User: A histidine sits on a helix of the sulfur carrier protein from Tatumella, facing an antibody Fv. How does the antibody meet it and the surface around it?

The target sequence is: MQIKVNDNVISVESSCPVNRLLHTLSVAVQGTALAVNERIIPASEWAGYRLQENDDVVIFQVIAGG

The starting Fv is: VH: QVQLVQSGAEVKKPGASVKVSCKASGYGIDEHKVNWVRQAPGQGLEWMGWIDAKLGLLNYAQKVQGRVTMTADTSTSTAYMDLRSLRSDDTAVYYCARTLSLGDAHFLDVWGQGTTVTVSS VL: DIVMTQTPLSLSVTPGQPASISCKSSQSVLDDYGNNFLYWYLQKPGQPPQLLIYKASERFSGVPDRFSGSGSGTDFTLKISRVEAEDVGIYYCMQDLEGTITFGQGTKVEIK

Backbone model:
Amino acid sequence: MQIKVNDNVISVESSCPVNRLLHTLSVAVQGTALAVNERIIPASEWAGYRLQENDDVVIFQVIAGG
Amino acid sequence: QVQLVQSGAEVKKPGASVKVSCKASGYGIDEHKVNWVRQAPGQGLEWMGWIDAKLGLLNYAQKVQGRVTMTADTSTSTAYMDLRSLRSDDTAVYYCARTLSLGDAHFLDVWGQGTTVTVSS
Amino acid sequence: DIVMTQTPLSLSVTPGQPASISCKSSQSVLDDYGNNFLYWYLQKPGQPPQLLIYKASERFSGVPDRFSGSGSGTDFTLKISRVEAEDVGIYYCMQDLEGTITFGQGTKVEIK
């Protein structure tokens, strides 16, 4: 299936969980936030959240407060 | 053939900045992550971070967080590592290395020749 | 950060004899899909590092079969069945499980 990640079309497996997407992209889990279709998905839900065809994924990095 | 070619040696004073370049040939710099790894004289390898130019993502090692900026210019197929507020313990050889992803595997397969940065007063 | 600890830090080997290097990680580098994100590199004198082993046990292209990797989770071993003169250098284990890379301290292999 195809999804969009940070404005790039990417092919992933059907019903790909969010944590597998981050793993495939080698994205650091710590300090990372993620939205699907403009809804923030908490890290505790990434293993259970299944992506769908044409989902719009935005990965962004949270600045550590110090 | 796939190659990473780095800019030449630099001599800097404490408090200065250095910008090291890493030019990819045989592929586009945005096709794979670029890692920066340094090695102080007589010491081991220390990862500094990576840039994913395609996704616009960065990951800096905590030790250099706040002093480093990693960028890429896709029109010249060149990655850059800018290290600011240099200290004598930043004296090292700086390598760039690409992450090649094949299926579930990813690994640093191609390394630049290294750039020696010397920080001394 | 995942700390990678190598033993020994230095190894002196008679040519043709085996060598073994241990790498221990402070946390498991095994992913949910059965892959160990553990790597072995060789840095020959005056050269950048070169990849030997990825996924704990897979030889990279062009690496002689005298190099083998084994282990899973936190305990890993690189073996050289018969050390040759060109095998001299510093061996590093590395992990890249969650996008943050760490190296072991290195093991210097010399011919005696």

Expert: Everything said here about structures and binding outcomes comes from computational prediction, not measurement. Numbering runs sequentially along each chain and follows no antibody scheme.

That histidine is target His23. The first light-chain loop lies against it and nearby Arg20, while the third heavy-chain loop reaches target Arg20 and Ser26. The second heavy-chain loop meets the target's strands through backbone hydrogen bonds and nonpolar packing. Each variant is compared with the template, the best design so far, beginning with this Fv.

User: What happens with heavy L57I plus light E98L/T100N?

Expert: Heavy Leu57 rests against target Ile59 and Gln61. Light Glu98 grazes target Val27, Ala28 and Val29, and light Thr100 grazes Ala28. The variant ranks worse. Ile57 keeps its partners and adds Val27, while both new light residues just reach Ala28. The pose shifts, breaking the heavy Asp104 salt bridge to target Arg20, the heavy His106 hydrogen bond to Ser26 and the light Asp31 packing against His23. No single replacement can be blamed.

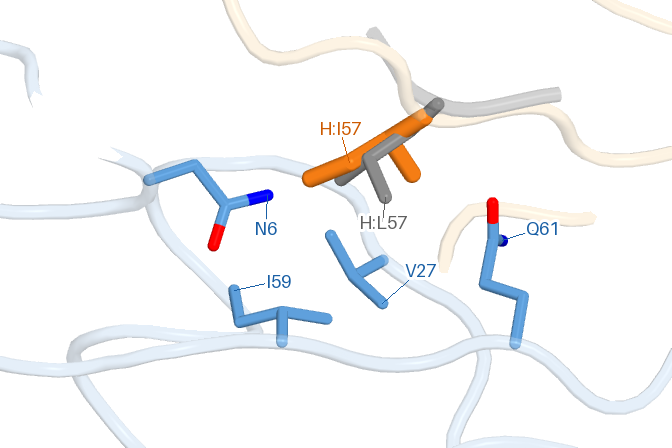
Heavy L57I, with the old side chain in gray, the new one in orange, and target Asn6, Val27, Ile59 and Gln61 in blue. Dashes in these pictures mark polar contacts in a single prediction; some don't hold up in repeat predictions, and the text doesn't count them.

User: And light E98V alone?

Expert: Light Glu98 skims the target loop from Val27 to Val29. With valine, the design ranks about the same, so the template stays. Val98 only brushes Ala28, and the pose again shifts, losing the same salt bridge and hydrogen bond. Those losses alone therefore seem insufficient to explain the previous result.

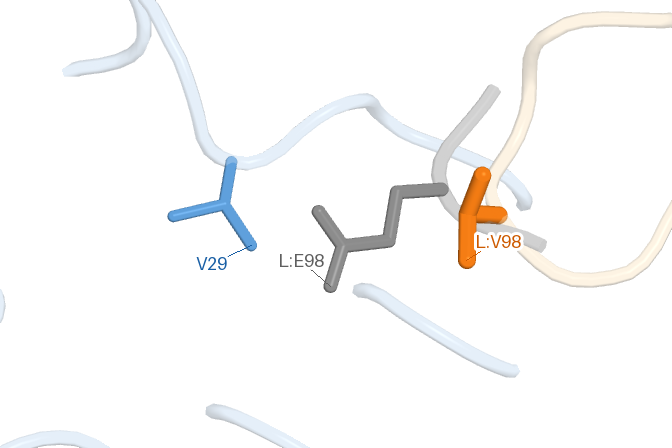
Light E98V beside target Val29.

User: What does light F37Y do?

Expert: Light Phe37 lies against target His23. Adding the hydroxyl leaves the ranking essentially unchanged. Tyr37 keeps that packing, probably because the ring is preserved. Target Arg20 trades its salt bridge with heavy Asp104 for one with light Asp31, and light Tyr33 gains a hydrogen bond to target Glu13.

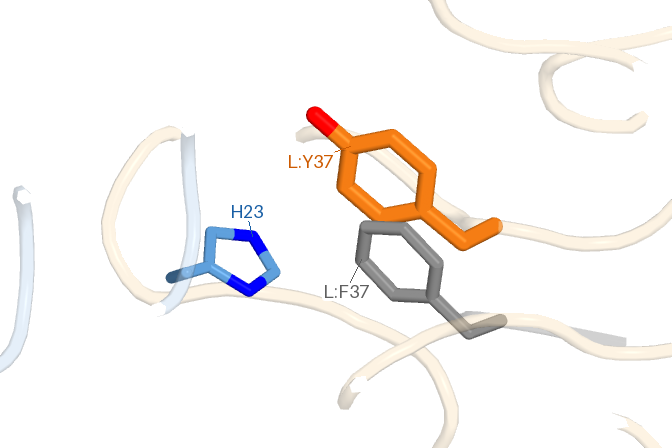
Light F37Y next to target His23.

User: How about heavy L58E?

Expert: Heavy Leu58 hydrogen-bonds to target Gln61 through its backbone. This variant ranks level with the template. Glu58 keeps the bond, as expected for a contact that needs no particular side chain. Heavy His106 leaves target Ser26 to bond with the His23 backbone and pack against Thr24.

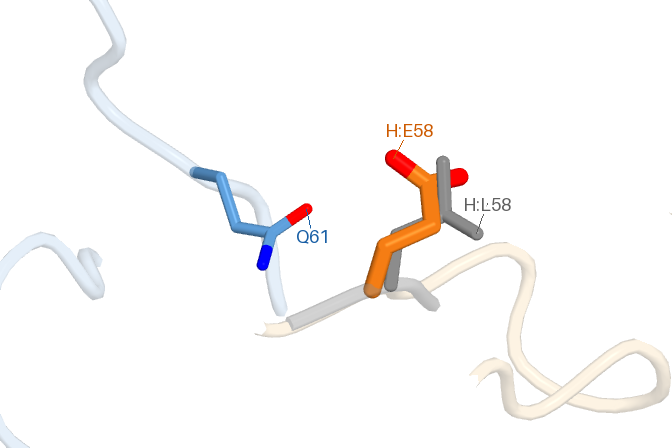
Heavy L58E with target Gln61.

User: What about heavy L55S?

Expert: Heavy Leu55 nestles against target Val5 and Leu25, and its backbone bonds to Asn6. The variant ranks far worse. No reliable pose emerges, so the serine's contacts cannot be described. The leucine probably anchors the loop by covering a hydrophobic patch between strand and helix, which a small polar side chain cannot do.

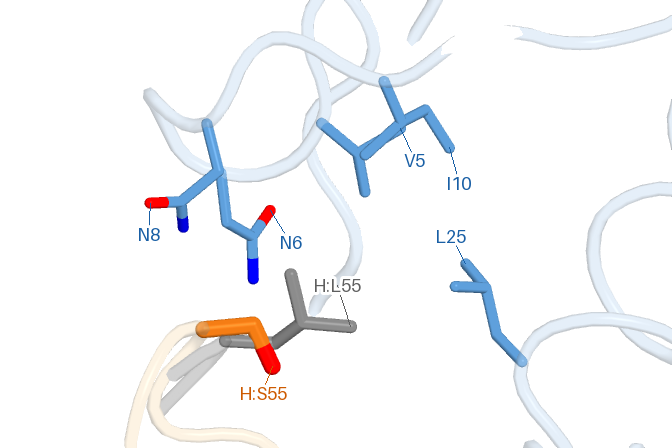
Heavy L55S with target Val5, Asn6, Asn8, Ile10 and Leu25.

User: What comes of heavy L58S?

Expert: Heavy Leu58 contributes its backbone bond to target Gln61. The ranking hardly moves. Ser58 preserves that bond, although heavy His106 loses its own to target Ser26. Together with the glutamate result, this suggests that the main chain does the work here, unlike at heavy position 55.

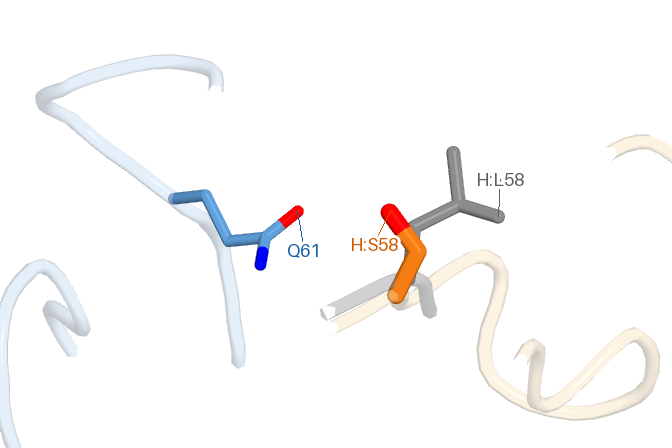
Heavy L58S beside target Gln61.

User: How does heavy L55I fare with light F37E/E98N?

Expert: Heavy Leu55 covers target Val5 and Leu25, light Phe37 meets His23, and light Glu98 skims Val27 through Val29. The combination ranks worse. Ile55 retains the backbone bond to Asn6 but packs against that residue instead of the hydrophobic pair. Glu37 scarcely reaches His23, Asn98 remains peripheral, and heavy His106 moves from target Ser26 to the His23 backbone and Thr24. Lost hydrophobic packing is a plausible cause, consistent with L55S, but these replacements are not separated.

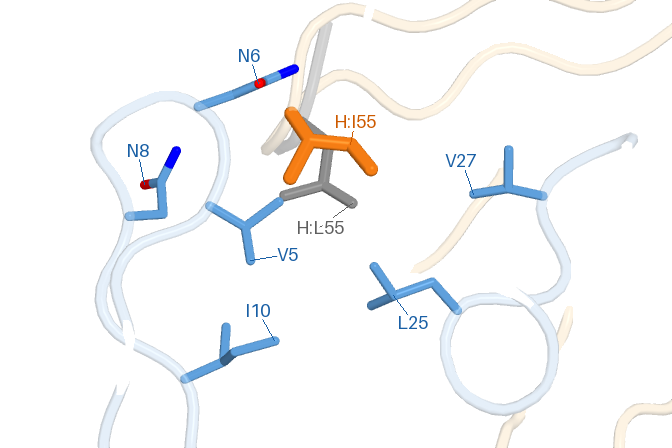
Heavy L55I among target Val5, Asn6, Asn8, Ile10, Leu25 and Val27.

User: And light D31N?

Expert: Light Asp31 both hydrogen-bonds to target His23 and packs against it. The neutral amide ranks about the same. Asn31 makes only glancing contact with the histidine, which suggests that the original bond adds little in this template. Exposed polar groups can often bond to water instead.

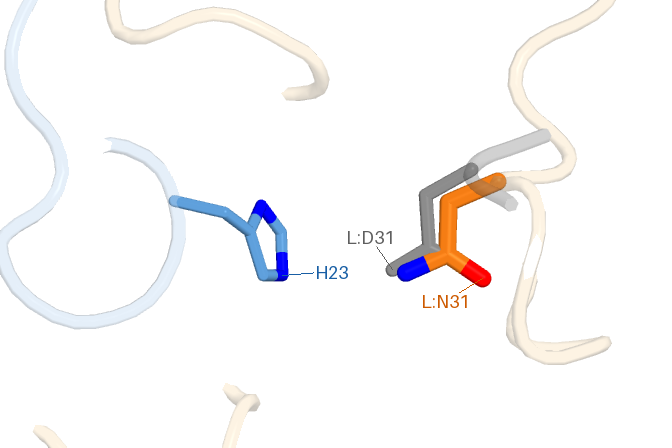
Light D31N near target His23.

User: What is the result of heavy D104W?

Expert: Heavy Asp104 forms a salt bridge with target Arg20. The variant ranks on a par with the template. Trp104 lies against Arg20 and His23, and heavy His106 adds a bond to the His23 backbone and packing with Thr24. Broad aromatic contact may compensate for the lost charge pair.

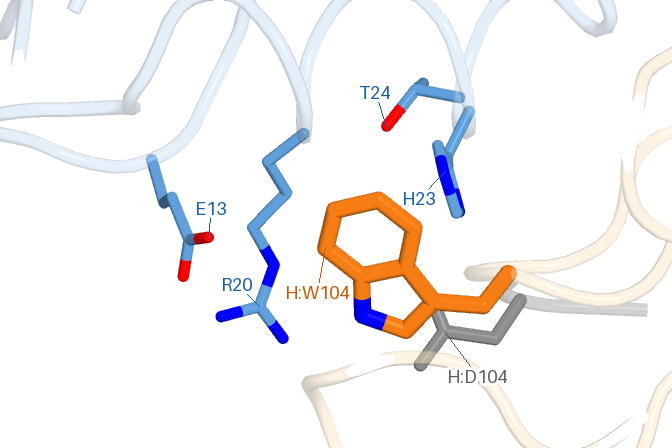
Heavy D104W with target Glu13, Arg20, His23 and Thr24.

User: What about heavy K54H/L55H with light Y33D?

Expert: Heavy Lys54 touches target Asn8 and bonds to it through the backbone. Heavy Leu55 contacts Val5, Asn6 and Leu25, and light Tyr33 leans on Arg20. This variant ranks far worse, and the starting Fv remains the template. The prediction gives no dependable arrangement of the complex. Losing Leu55 could be enough, given the serine result, but the other replacements may contribute.

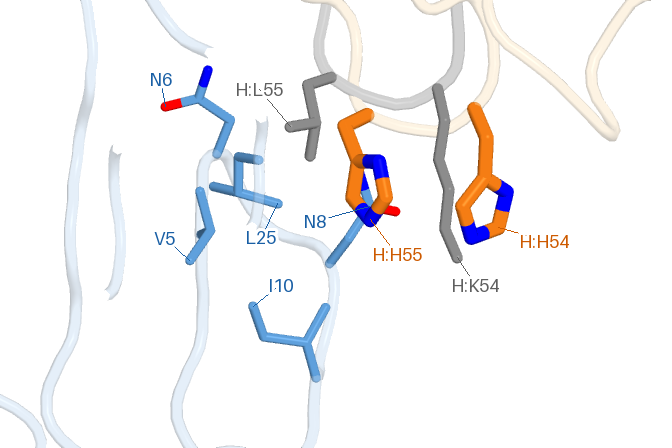
Heavy K54H/L55H with target Val5, Asn6, Asn8, Ile10 and Leu25.

User: How does light V29L/Y33F/F37Y compare?

Expert: Light Val29 has no consistent target contact, light Tyr33 meets target Arg20, and light Phe37 meets His23. The variant ranks better and becomes the template, carrying all three replacements forward. Leu29 still has no regular partner, Phe33 spans Arg20 and His23, and Tyr37 stays against His23. Heavy His106 exchanges its target Ser26 bond for the His23 backbone and Thr24 packing, while light Asp31 stops packing against His23. The light loop may fit the helix more closely. F37Y alone makes no difference, so the gain probably involves the other replacements or the combination.

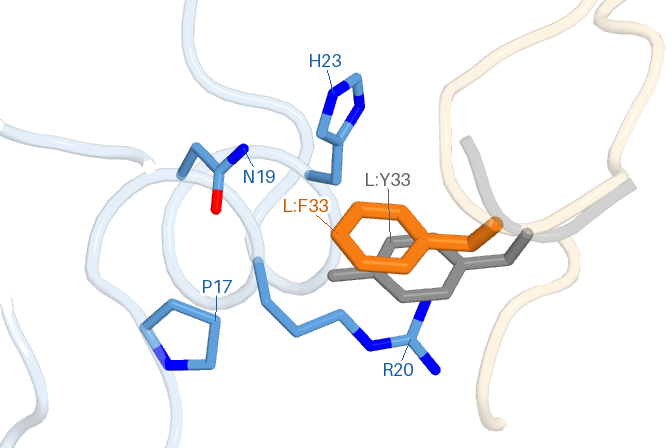
Light Y33F with target Pro17, Asn19, Arg20 and His23.

User: What does light L97G do?

Expert: Light Leu97 only brushes target His23. Removing its side chain leaves the rank much as it is, and leucine stays. Gly97 has no persistent target contact. Heavy Asp104 gains packing with His23, and heavy Lys33 loses a bond to the target Ser26 backbone. The leucine apparently contributes little to the interface.

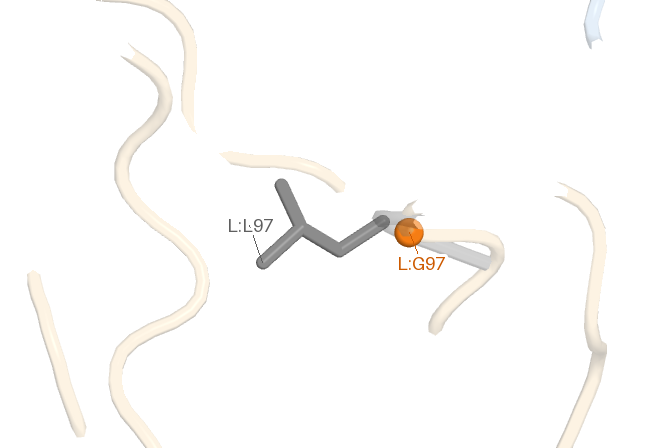
Light L97G, with no target residue close enough to be drawn.

User: And light D96N?

Expert: Light Asp96 just reaches target Ser26. With asparagine the design ranks better, so this replacement joins the template. Asn96 touches Ser26 just as lightly, and heavy Lys33 loses its bond to that residue's backbone. The contacts do not explain the gain. Removing a charge near the interface might lower the cost of excluding water, but that is conjecture.

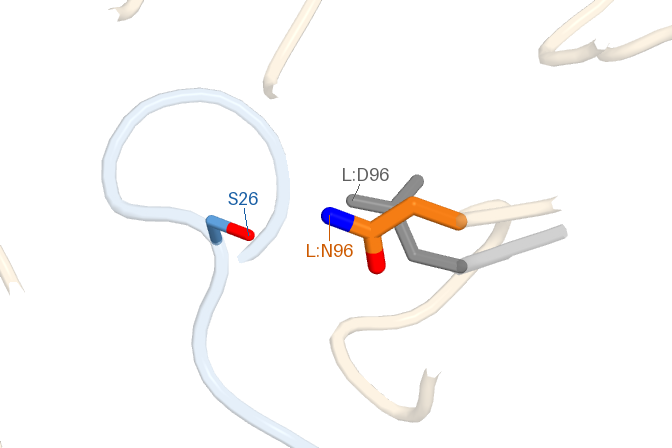
Light D96N beside target Ser26.

User: What happens with heavy L100A?

Expert: Heavy Leu100 makes no lasting contact with the target. The variant ranks about the same and is not carried forward. Ala100 has no partner either, which probably explains why shortening this side chain matters so little.

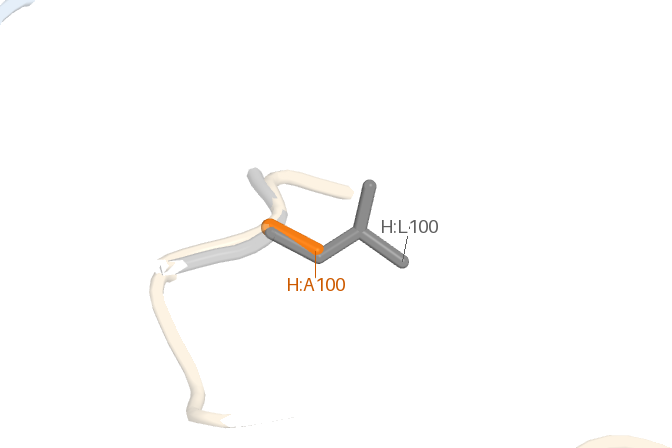
Heavy L100A, with no target residue near enough to appear.

User: How about heavy D104E?

Expert: Heavy Asp104 pairs with target Arg20. Lengthening it produces no real change in rank, so aspartate remains. Glu104 forms the same salt bridge, presumably because the flexible arginine accommodates either reach.

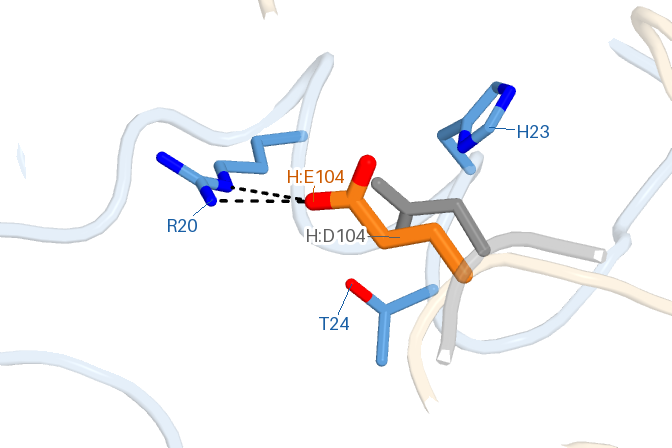
Heavy D104E with target Arg20, His23 and Thr24.

User: What comes of light Y37Q?

Expert: Light Tyr37 rests against target His23. The glutamine variant ranks better and takes over as the template. Gln37 itself only grazes His23, but light Asp31 gains a hydrogen bond to it, and light Phe33 gains packing with target Asn19 and His23. A slimmer, neutral side chain may let these neighbors settle against the helix. Glutamate here appears in a variant that ranks worse, but it is charged and comes with other replacements, including one at heavy Leu55.

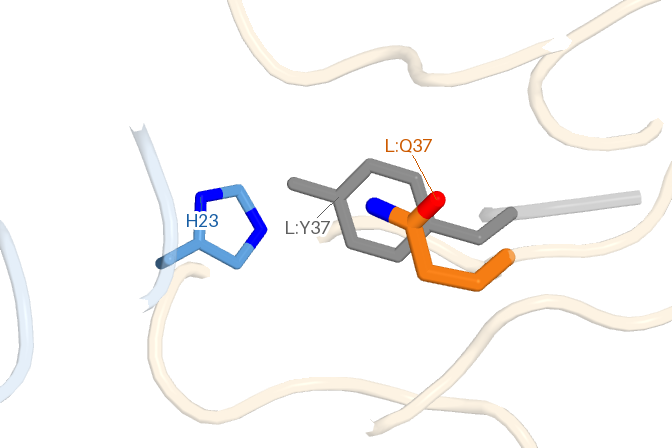
Light Y37Q next to target His23.

User: And light F33W?

Expert: Light Phe33 covers target Asn19, Arg20 and His23. The larger ring ranks about equally, so phenylalanine stays. Trp33 meets the same residues, while His23 loses its hydrogen bond with light Asp31 and its packing with heavy Asp104. Phenylalanine seems already large enough for this surface.

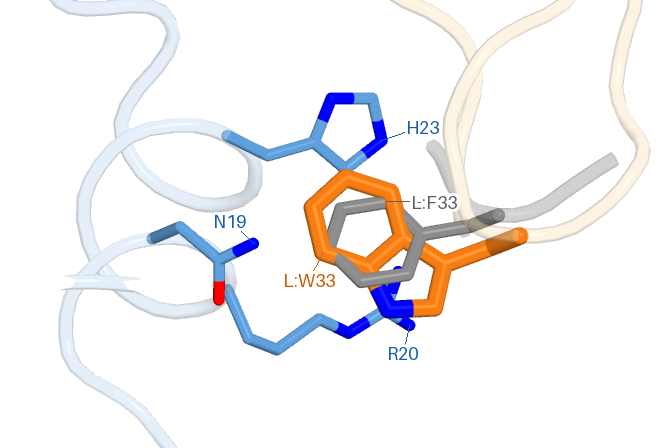
Light F33W with target Asn19, Arg20 and His23.

User: Which design ranks best overall?

Expert: It is the one with light V29L/Y33F/F37Q/D96N and an unchanged heavy chain. It ranks far better than the starting Fv, and its interface is predicted with confidence.

Its sequence is: VH: QVQLVQSGAEVKKPGASVKVSCKASGYGIDEHKVNWVRQAPGQGLEWMGWIDAKLGLLNYAQKVQGRVTMTADTSTSTAYMDLRSLRSDDTAVYYCARTLSLGDAHFLDVWGQGTTVTVSS VL: DIVMTQTPLSLSVTPGQPASISCKSSQSLLDDFGNNQLYWYLQKPGQPPQLLIYKASERFSGVPDRFSGSGSGTDFTLKISRVEAEDVGIYYCMQNLEGTITFGQGTKVEIK

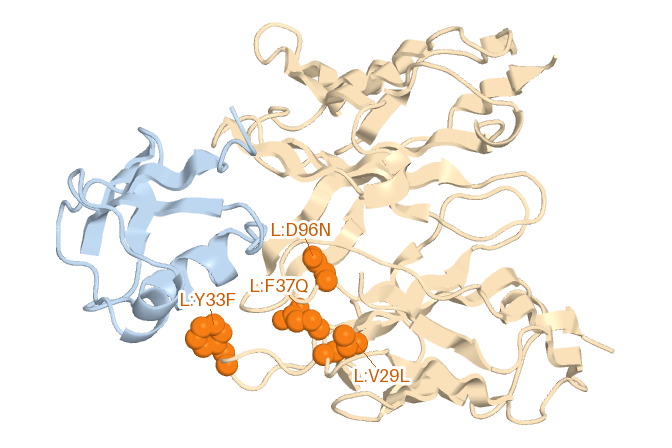
The whole final complex, with the target in pale blue, the binder in pale orange and the side chains that differ from the start as orange spheres.

User: What does this target want from a binder?

Expert: At the target's strands, the predictions favor nonpolar packing framed by backbone hydrogen bonds. Heavy Leu55 against target Leu25 is the clearest requirement. Heavy Leu57 covers target Val27, Ile59 and Gln61, with heavy Trp50 also on Val27, though neither is varied alone. The backbones of heavy residues 54, 55 and 58 bond to target Asn8, Asn6 and Gln61, respectively, and position 58 accepts leucine, glutamate or serine.

At the helix, they favor an aromatic ring at light 33, phenylalanine or tryptophan, across target Asn19, Arg20 and His23. Neutral amides suit the nearby positions, with glutamine ahead of tyrosine at light 37 and asparagine ahead of aspartate at light 96. Heavy His106 and Lys33 bond to the target backbone at His23 and Leu25, while heavy 104 can meet Arg20 with either an acid or tryptophan.

The main thing to avoid is replacing heavy Leu55, especially with a small polar residue, and isoleucine at heavy 55 or 57 deserves caution. Extra bulk against the helix brings no predicted gain in binding.